Engineer: The target is a type II toxin-antitoxin system HicA family toxin from Hymenobacter.

Target sequence: MSQRQKFLAQLLAARNASTLSFLTLCSLLRAMGFAERVRGSHHIYTKEGVEEIINLQPAPGGTVKPYQAKQVREILIRYQLTDHGQDDPES

Starting antibody Fv, with heavy (HC) and light (LC) chains each numbered sequentially: VH: EVQLVESGGGLVQPGGSLRLSCAASGFTLFLNNIHWVRQAPGKGLEWVASIFAVISRISYADSVKGRFTISADTSKNTAYLQMNSLRAEDTAVYYCARGNILGFRYWGQGTLVTVSS VL: DIQMTQSPSSLSASVGDRVTITCRASQSIGSSLAWYQQKPGKAPKLLIYSAKYLNSGVPSRFSGSRSGTDFTLTISSLQPEDFATYYCQQLYSSRPTFGQGTKVEIK

The predicted pose of the binder on its target:
């Protein structure tokens, strides 16, 4: 598996995700075809067909806040968005 | 290029068993939701089973629960459908598909299972 | 299970006609509905996802819409290659059931 795929597998399966990289998560969401809009420290992600809006802010140390990681995981599982680039309807 | 190739179909007697394979290429099967969908001759599509291996989620249609088992072998990038206690009404073309809540975008060619005396 | 009821079961139409196929869910599924086209001897092909979005490569004469639990596939100007059977599928639950299909015949 690639480094991005390993990160995704860890996000989807691991309970101890408190040290996940913020920039890596943002990169993953863009690779999955989410459109990014940056407003101050907020990185806002939308995708056609996904009703939820993902709103991320970095934690100190450049990590993902645990509750935001949980929210992203739940959306990715609900929509089964698990393969970046090739799973994108508009690729 | 994403591809799914089903194999293992054939003629089997009622009460018999058969194992279908779905060989995946161009993507990592472990990270994707994989489905079996069947279609009896001249009939519509019927969802059979799904596996989302990375989160250990499996689901079955009521018509096959207890008789069919879906599984995945990550090292071979292959999903399986073990079909036991086969009945005439299980006769169908069986498709393997990759898809999510945004639709089943990738389908194999199908493999025919005929359950007949 | 969530039941998906398609109507009509079949229809005949001429090239250039506007064709409408409906699908009703037995409960709320939001917009988690897909439409498929299947030609004889072939696997189904995804046309519409999330009720209204066209899959890549699908002609713009196809469109989808939602009103509550009622979903509509429209072909604005039927073409000879649109002879096929069309299926809806709910993707809301972990048991993604299909409608029974609508056969479109072109004369």
């Amino acid at each position: 598996m690639s480094q991005r795929q390993k990160f995704l597998a860890q996000l989807l399966a691991a309970r101890n995700a408190s040290t996940l990289s913020f920039l890596t998560l943002c990169s993953l969401l863009r690779a999955m075809g989410f459109a990014e809009r940056v407003r101050g420290s907020h990185h806002i992600y939308t995708k056609e067909g996904v009703e939820e809006i993902i709103n991320l802010q970095p934690a100190p140390g450049g990590t993902v806040k645990p509750y935001q990681a949980k929210q992203v995981r739940e959306i990715l599982i609900r929509y089964q968005l698990t393969d970046h680039g090739q799973d994108d309807p508009e690729s | 290029e994403v591809q799914l190739v089903e194999s293992g179909g054939g003629l089997v007697q009622p009460g018999g068993s058969l194992r279908l394979s779905c060989a995946a290429s161009g993507f990592t099967l472990f990270l994707n939701n994989i489905h079996w969908v069947r279609q009896a001759p001249g009939k519509g599509l019927e969802w059979v089973a799904s596996i989302f291996a990375v989160i250990s989620r499996i689901s079955y249609a009521d018509s096959v629960k207890g008789r069919f088992t879906i599984s995945a072998d990550t090292s071979k990038n292959t999903a399986y459908l073990q079909m036991n206690s086969l009945r005439a009404e299980d006769t169908a073309v069986y498709y393997c598909a990759r898809g999510n809540i945004l639709g089943f975008r990738y389908w194999g060619q199908g493999t025919l299972v005929t359950v007949s005396s | 299970d969530i039941q998906m009821t398609q109507s009509p079961s079949s229809l005949s139409a001429s090239v250039g006609d506007r064709v409408t196929i409906t699908c009703r869910a037995s409960q709320s599924i939001g917009s988690s509905l897909a439409w498929y086209q299947q030609k004889p001897g072939k696997a189904p092909k995804l046309l519409i996802y999330s009720a209204k979005y066209l899959n890549s490569g699908v002609p713009s004469r196809f469109s989808g819409s939602r009103s509550g639990t009622d979903f509509t596939l429209t072909i604005s100007s039927l073409q000879p290659e649109d002879f096929a059977t069309y299926y809806c599928q709910q993707l809301y639950s972990s048991r993604p059931t299909f409608g029974q299909g609508t056969k479109v015949e072109i004369k």

Analyst: Every structure and binding effect discussed here is a computational prediction, not a measurement.

Engineer: The first round is HC G103→S, in CDR-H3. How does it compare with the starting design, our baseline?

Analyst: It scores below it. The glycine has no lasting contact with the target, and the serine variant has no reliable predicted pose, so contacts don't explain the drop. The loop may need glycine's backbone freedom.

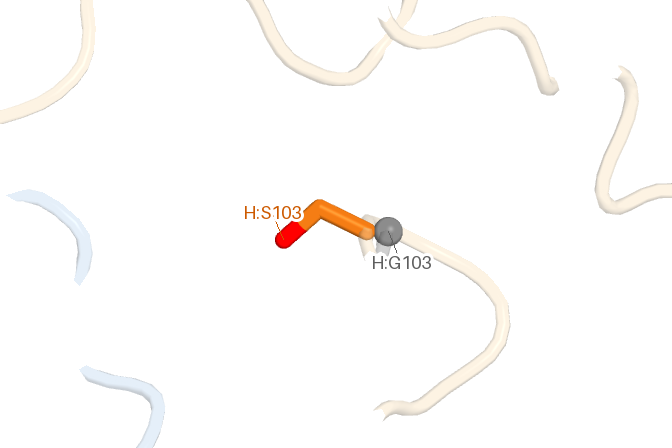
HC G103→S, with no target residue near enough to draw; close-ups show old side chains in gray, new ones in orange and target residues in blue. Only one of the repeated predictions is pictured each time, with dashes for its possible hydrogen bonds; the discussion ignores those that don't recur across predictions.

Engineer: What about HC F52→R, in CDR-H2?

Analyst: That also scores below the baseline. The phenylalanine rests against target Q80 and T82, while the arginine variant cannot be placed with confidence. A flexible, charged chain is probably a poor replacement for a flat aromatic surface here.

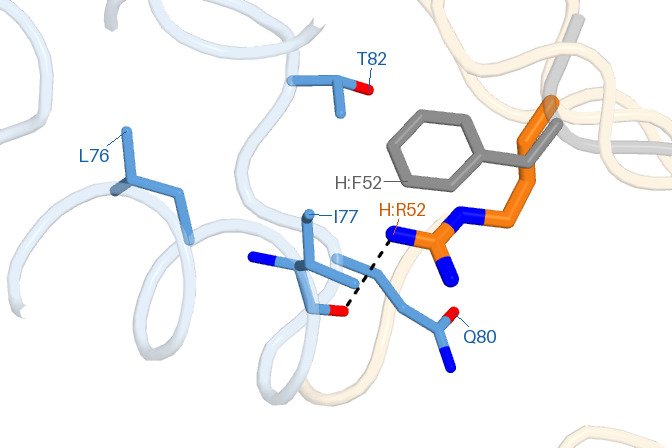
HC F52→R beside target L76, I77, Q80 and T82.

Engineer: Round 3 is HC N33→D, in CDR-H1.

Analyst: The variant scores below the baseline, and its pose is uncertain. The asparagine hydrogen-bonds to target Q80. Aspartate has nearly the same shape but cannot donate a hydrogen bond and carries a charge that is costly to bury. Either could matter.

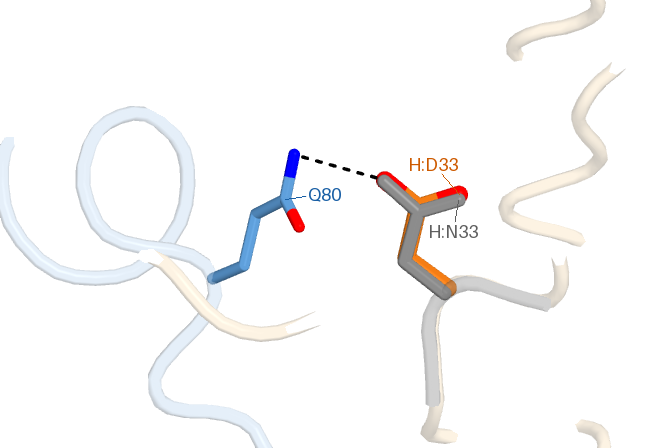
HC N33→D next to target Q80.

Engineer: And HC N33→K together with HC N100→Y, in CDR-H3?

Analyst: The pair scores far below the baseline, with no trustworthy pose. Both asparagines engage target Q80, with HC N100 lying against it and hydrogen-bonding to its backbone. Larger side chains may crowd that spot, though the blame can't be divided between them.

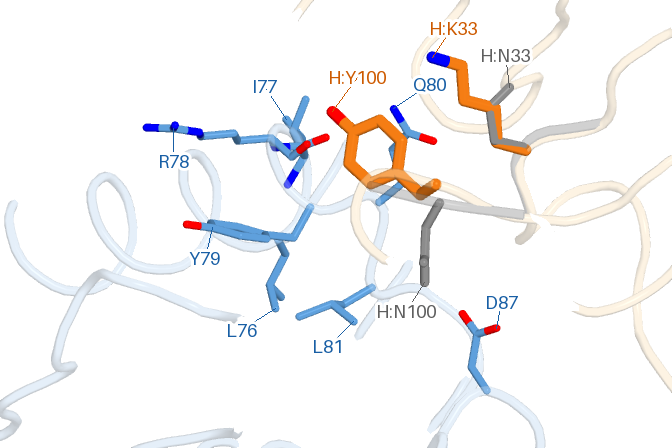
HC N33→K and HC N100→Y, laid onto the earlier design's pose near target Y79, Q80 and L81.

Engineer: How does HC N33→E fare?

Analyst: It scores below the baseline, again without a dependable pose. Glutamate is longer than asparagine and, like aspartate, negatively charged. I infer that the hydrogen bond to target Q80 is better served by a neutral partner.

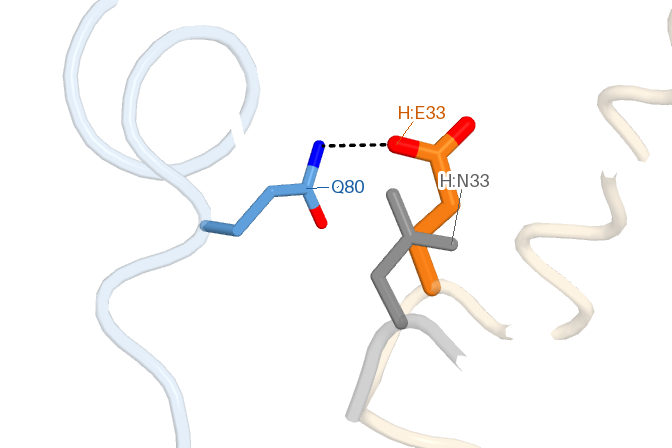
HC N33→E with target Q80.

Engineer: Round 6 makes HC L31→Q, in CDR-H1.

Analyst: This one scores far below the baseline. The leucine nestles against target M1 and the helical residues Q5 and A9, while its backbone hydrogen-bonds to target T82. The glutamine variant has no convincing pose, which suggests this patch prefers a nonpolar side chain.

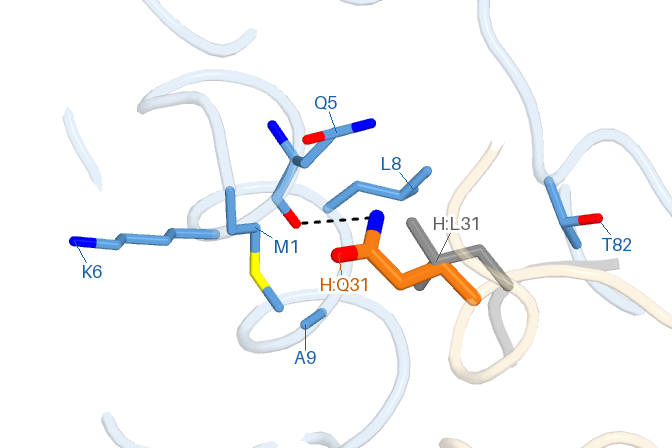
HC L31→Q among target M1, Q5, L8, A9 and T82.

Engineer: What happens with HC I101→V and HC L102→H, both in CDR-H3?

Analyst: Together they score above the baseline and are carried forward. The valine keeps isoleucine's packing and backbone-to-backbone hydrogen bond with target Y79, and adds contact with target Q80. The histidine lies against target G49, as leucine does, but also hydrogen-bonds to its backbone.

Meanwhile, HC N100 loses its bond to the target Q80 backbone, and LC Y53 loses contact with target G49. The new contacts may outweigh those losses, but neither substitution can be credited alone.

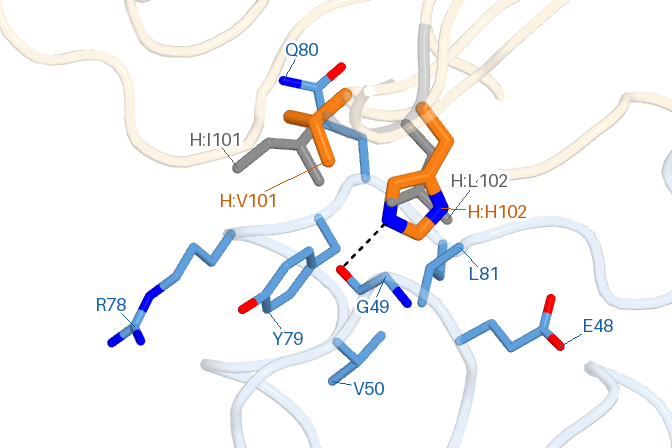
HC I101→V and HC L102→H near target G49, Y79 and Q80.

Engineer: Staying in CDR-H3, what does HC G99→V do?

Analyst: It scores far above the baseline and becomes the new one. Glycine only grazes target Q80, whereas valine packs against it. The pose shifts too: HC F52 reaches target I77, and HC V101 trades its packing on target Y79 and Q80 for G49 and L81. HC N100 stops packing against target Q80.

The valine plausibly fills an empty space, and its branched side chain may also stiffen the loop. The predicted gain could come from the whole rearrangement as much as from the direct contact.

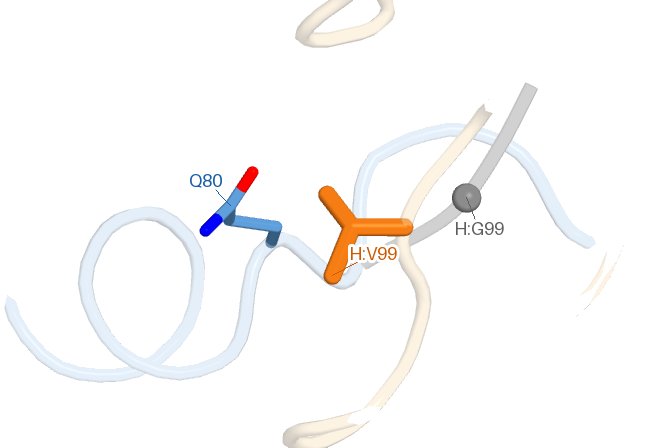
HC G99→V beside target Q80.

Engineer: Round 9 is LC S56→T, in CDR-L2.

Analyst: It scores level with the baseline and isn't kept. Neither serine nor threonine makes steady contact with the target, so the extra methyl group seems to have nothing to act on.

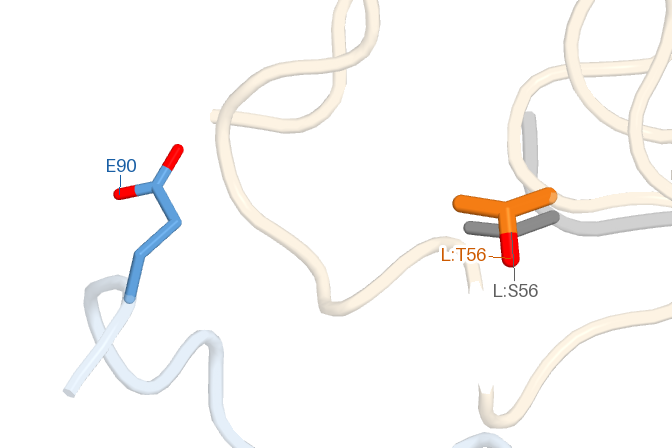
LC S56→T with target E90.

Engineer: How about HC F27→G with HC N33→Q, both in CDR-H1?

Analyst: That combination scores below the baseline. The phenylalanine only brushes target D83, and glycine makes no steady contact. The glutamine hardly reaches target Q80, giving up asparagine's hydrogen bond and packing. HC H102 gains a bond to the target R78 backbone, but HC L31 loses target M1.

Glutamine may be too long for the site, and removing the ring may loosen the loop. This round can't separate those effects.

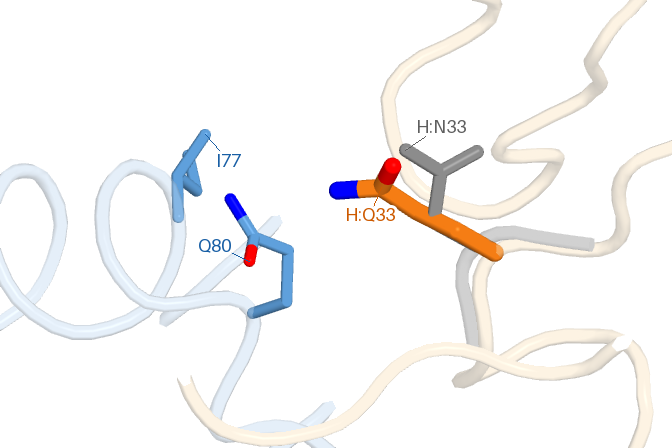
HC N33→Q near target I77 and Q80.

Engineer: Next is HC F52→V.

Analyst: Valine scores far below the baseline and leaves the pose unresolved. The phenylalanine now spans target I77, in a helix, and T82, in a loop. Valine is nonpolar too but much shorter, so the position appears to need a broad surface as well as hydrophobicity.

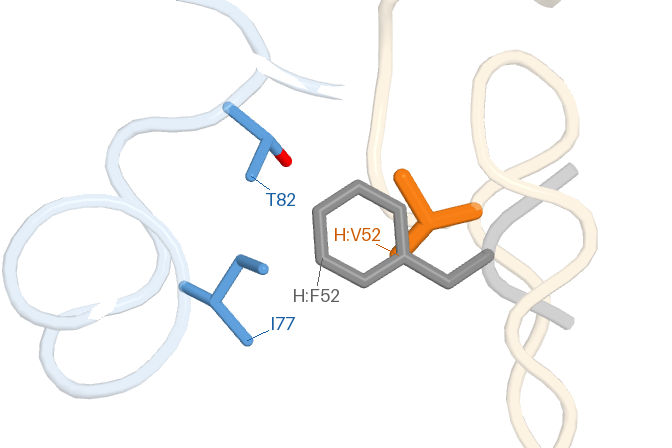
HC F52→V with target I77 and T82.

Engineer: Round 12 combines HC N100→I with LC Y53→R, in CDR-L2.

Analyst: They score below the baseline. The asparagine is only lightly in touch with target Y79, Q80 and L81, and the isoleucine instead sits against target D87. The tyrosine covers target E48 and G49, while the arginine contacts only E48, forming a salt bridge. LC S50 also loses its packing and backbone hydrogen bond at target G49.

An exposed salt bridge may not repay that loss, though an oily isoleucine beside an aspartate could also be responsible.

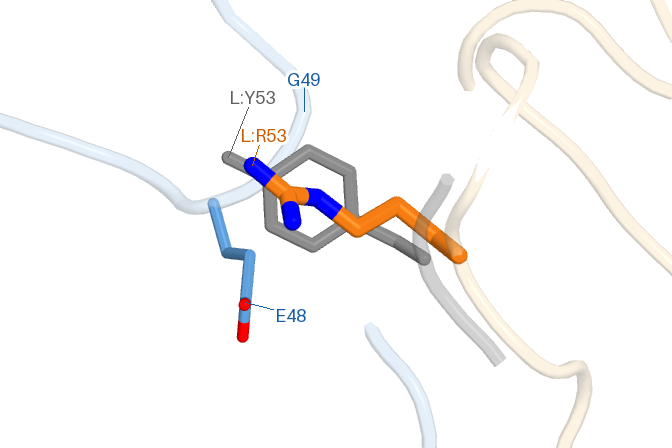
LC Y53→R beside target E48 and G49.

Engineer: What about HC L31→H with HC R98→K, at the start of CDR-H3?

Analyst: The result scores far below the baseline. The histidine keeps target Q5 and the backbone bond to T82, but leaves M1 and A9 for L8, T82 and D83. The lysine loses even arginine's faint contact with target D83.

Nearby, HC N32 switches its hydrogen bond from target T82 to D83, HC F52 moves from target I77 to Q80, and HC I55 loses target L12. Weaker nonpolar packing on the helices is a plausible cause and fits the glutamine result at HC 31, but the lysine may contribute.

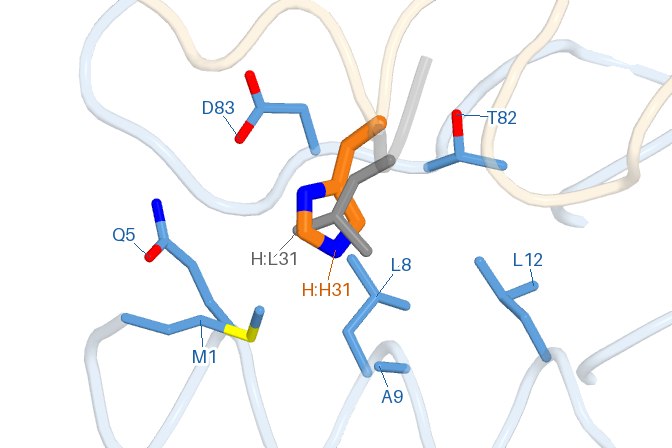
HC L31→H among target M1, Q5, L8, A9, T82 and D83.

Engineer: Round 14 brings HC V101→N, LC Y49→R in the framework, and LC S56→D.

Analyst: The trio scores about even with the baseline, which stays. The asparagine retains the backbone bond with target Y79 and packing on L81, but loses G49. The arginine replaces tyrosine's glancing contacts at target E48 and G49 with a salt bridge and a hydrogen bond to E48's backbone. The aspartate just skims target E90.

LC S50 again loses its hold on target G49, so gains and losses may cancel.

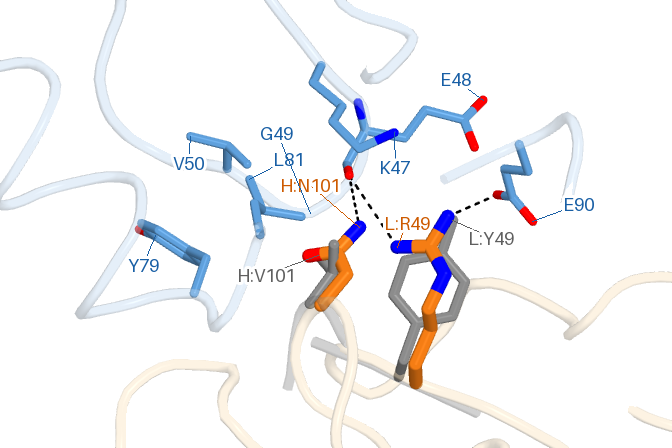
HC V101→N and LC Y49→R near target E48, G49, Y79 and L81.

Engineer: And HC T28→V in CDR-H1, with HC F52→W and HC H102→L?

Analyst: This set scores above the baseline and replaces it. The valine stays against target M1 but gives up threonine's hydrogen bonds to target Q5 and D83. The tryptophan keeps target I77 and contacts Q80 instead of T82. The restored leucine packs on target Y79, as the histidine does, and adds a backbone-to-backbone bond with it.

HC N100 now meets target T82, and HC R105 meets target D87. HC L31 loses its backbone bond to target T82, and HC N33 its packing on target Q80. A larger ring fits the earlier pattern at HC 52, but the credit belongs to the set.

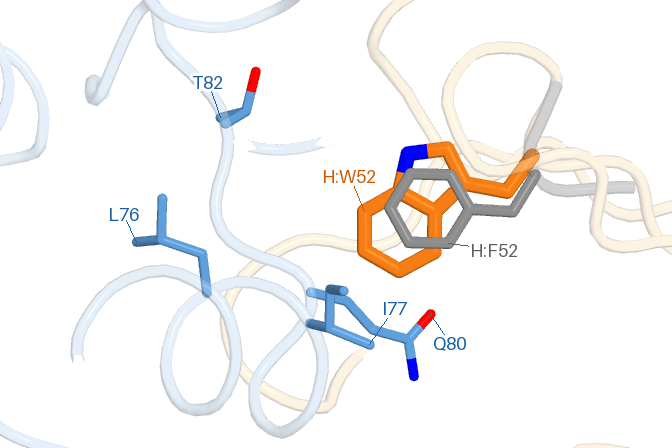
HC F52→W beside target L76, I77, Q80 and T82.

Engineer: What does HC N33→S do alongside LC G30→S, in CDR-L1?

Analyst: The score is essentially unchanged, so neither is kept. HC S33 preserves the hydrogen bond to target Q80, consistent with a small, neutral, polar side chain suiting that site. LC S30 bonds to target R78, where glycine has no steady contact. The loss of HC N100's packing on target T82 and HC R105's on target D87 may offset that.

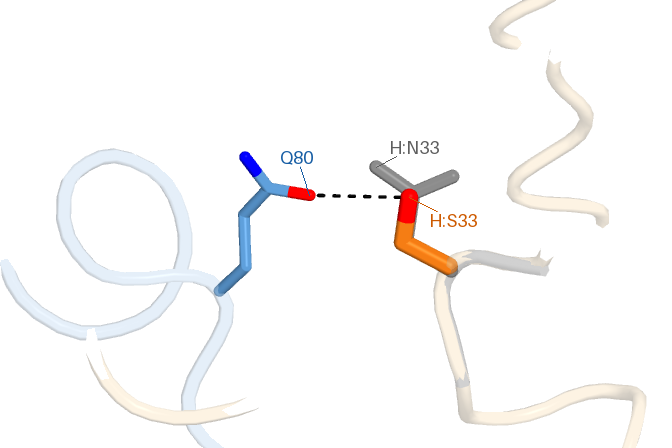
HC N33→S next to target Q80.

Engineer: Round 17 is LC S31→N, also in CDR-L1.

Analyst: It scores on a par with the baseline and isn't adopted. Serine scarcely touches target E51, while asparagine hydrogen-bonds to it. Such a bond may gain little over the bonds both groups can make with water.

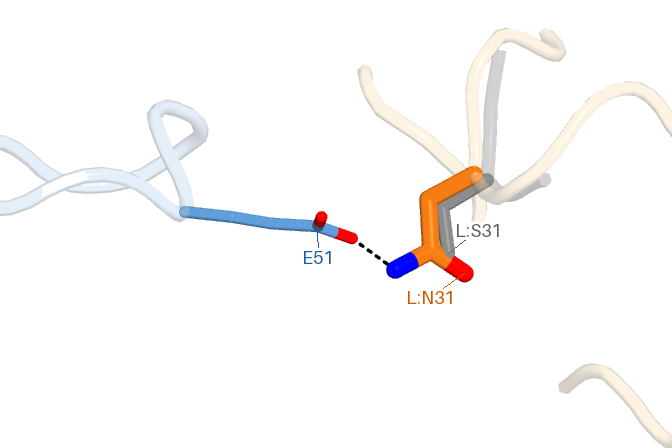
LC S31→N with target E51.

Engineer: Which design is best overall?

Analyst: The one from round 15, which scores far above the start and has a confidently predicted interface. It carries HC T28→V, F52→W, G99→V and I101→V, with HC 102 back to leucine and the LC unchanged.

Its sequences are: VH: EVQLVESGGGLVQPGGSLRLSCAASGFVLFLNNIHWVRQAPGKGLEWVASIWAVISRISYADSVKGRFTISADTSKNTAYLQMNSLRAEDTAVYYCARVNVLGFRYWGQGTLVTVSS VL: DIQMTQSPSSLSASVGDRVTITCRASQSIGSSLAWYQQKPGKAPKLLIYSAKYLNSGVPSRFSGSRSGTDFTLTISSLQPEDFATYYCQQLYSSRPTFGQGTKVEIK

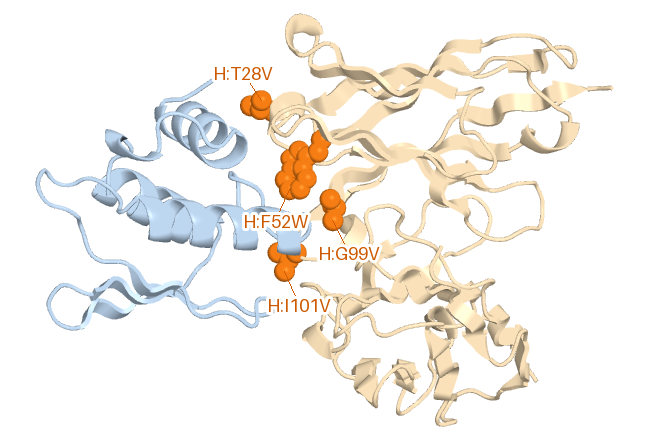
The final complex, with the target in pale blue, the binder in pale orange and side chains that differ from the start as orange spheres.

Engineer: So what does this target want from a binder?

Analyst: The predictions favor close packing around target Q80, with valine rather than glycine at HC 99, a large aromatic at HC 52 that also reaches target I77, and a small, neutral hydrogen-bonding residue at HC 33. The backbone of HC 101 and 102 pairs with target Y79, and those side chains appear more forgiving.

They also favor leucine at HC 31 against target M1, Q5 and A9, with nonpolar HC V54 and I55 covering target A9, L12 and I77. HC N32 bonds to target T82, while LC S50 and Y53 hold the target's E48–G49 loop.

They argue against charged or long side chains at HC 33, polar ones at HC 31, valine or arginine at HC 52, and serine in place of HC G103. Extra salt bridges and hydrogen bonds from the LC bring no net predicted gain in these variants, so they are not worth pursuing at the cost of existing packing.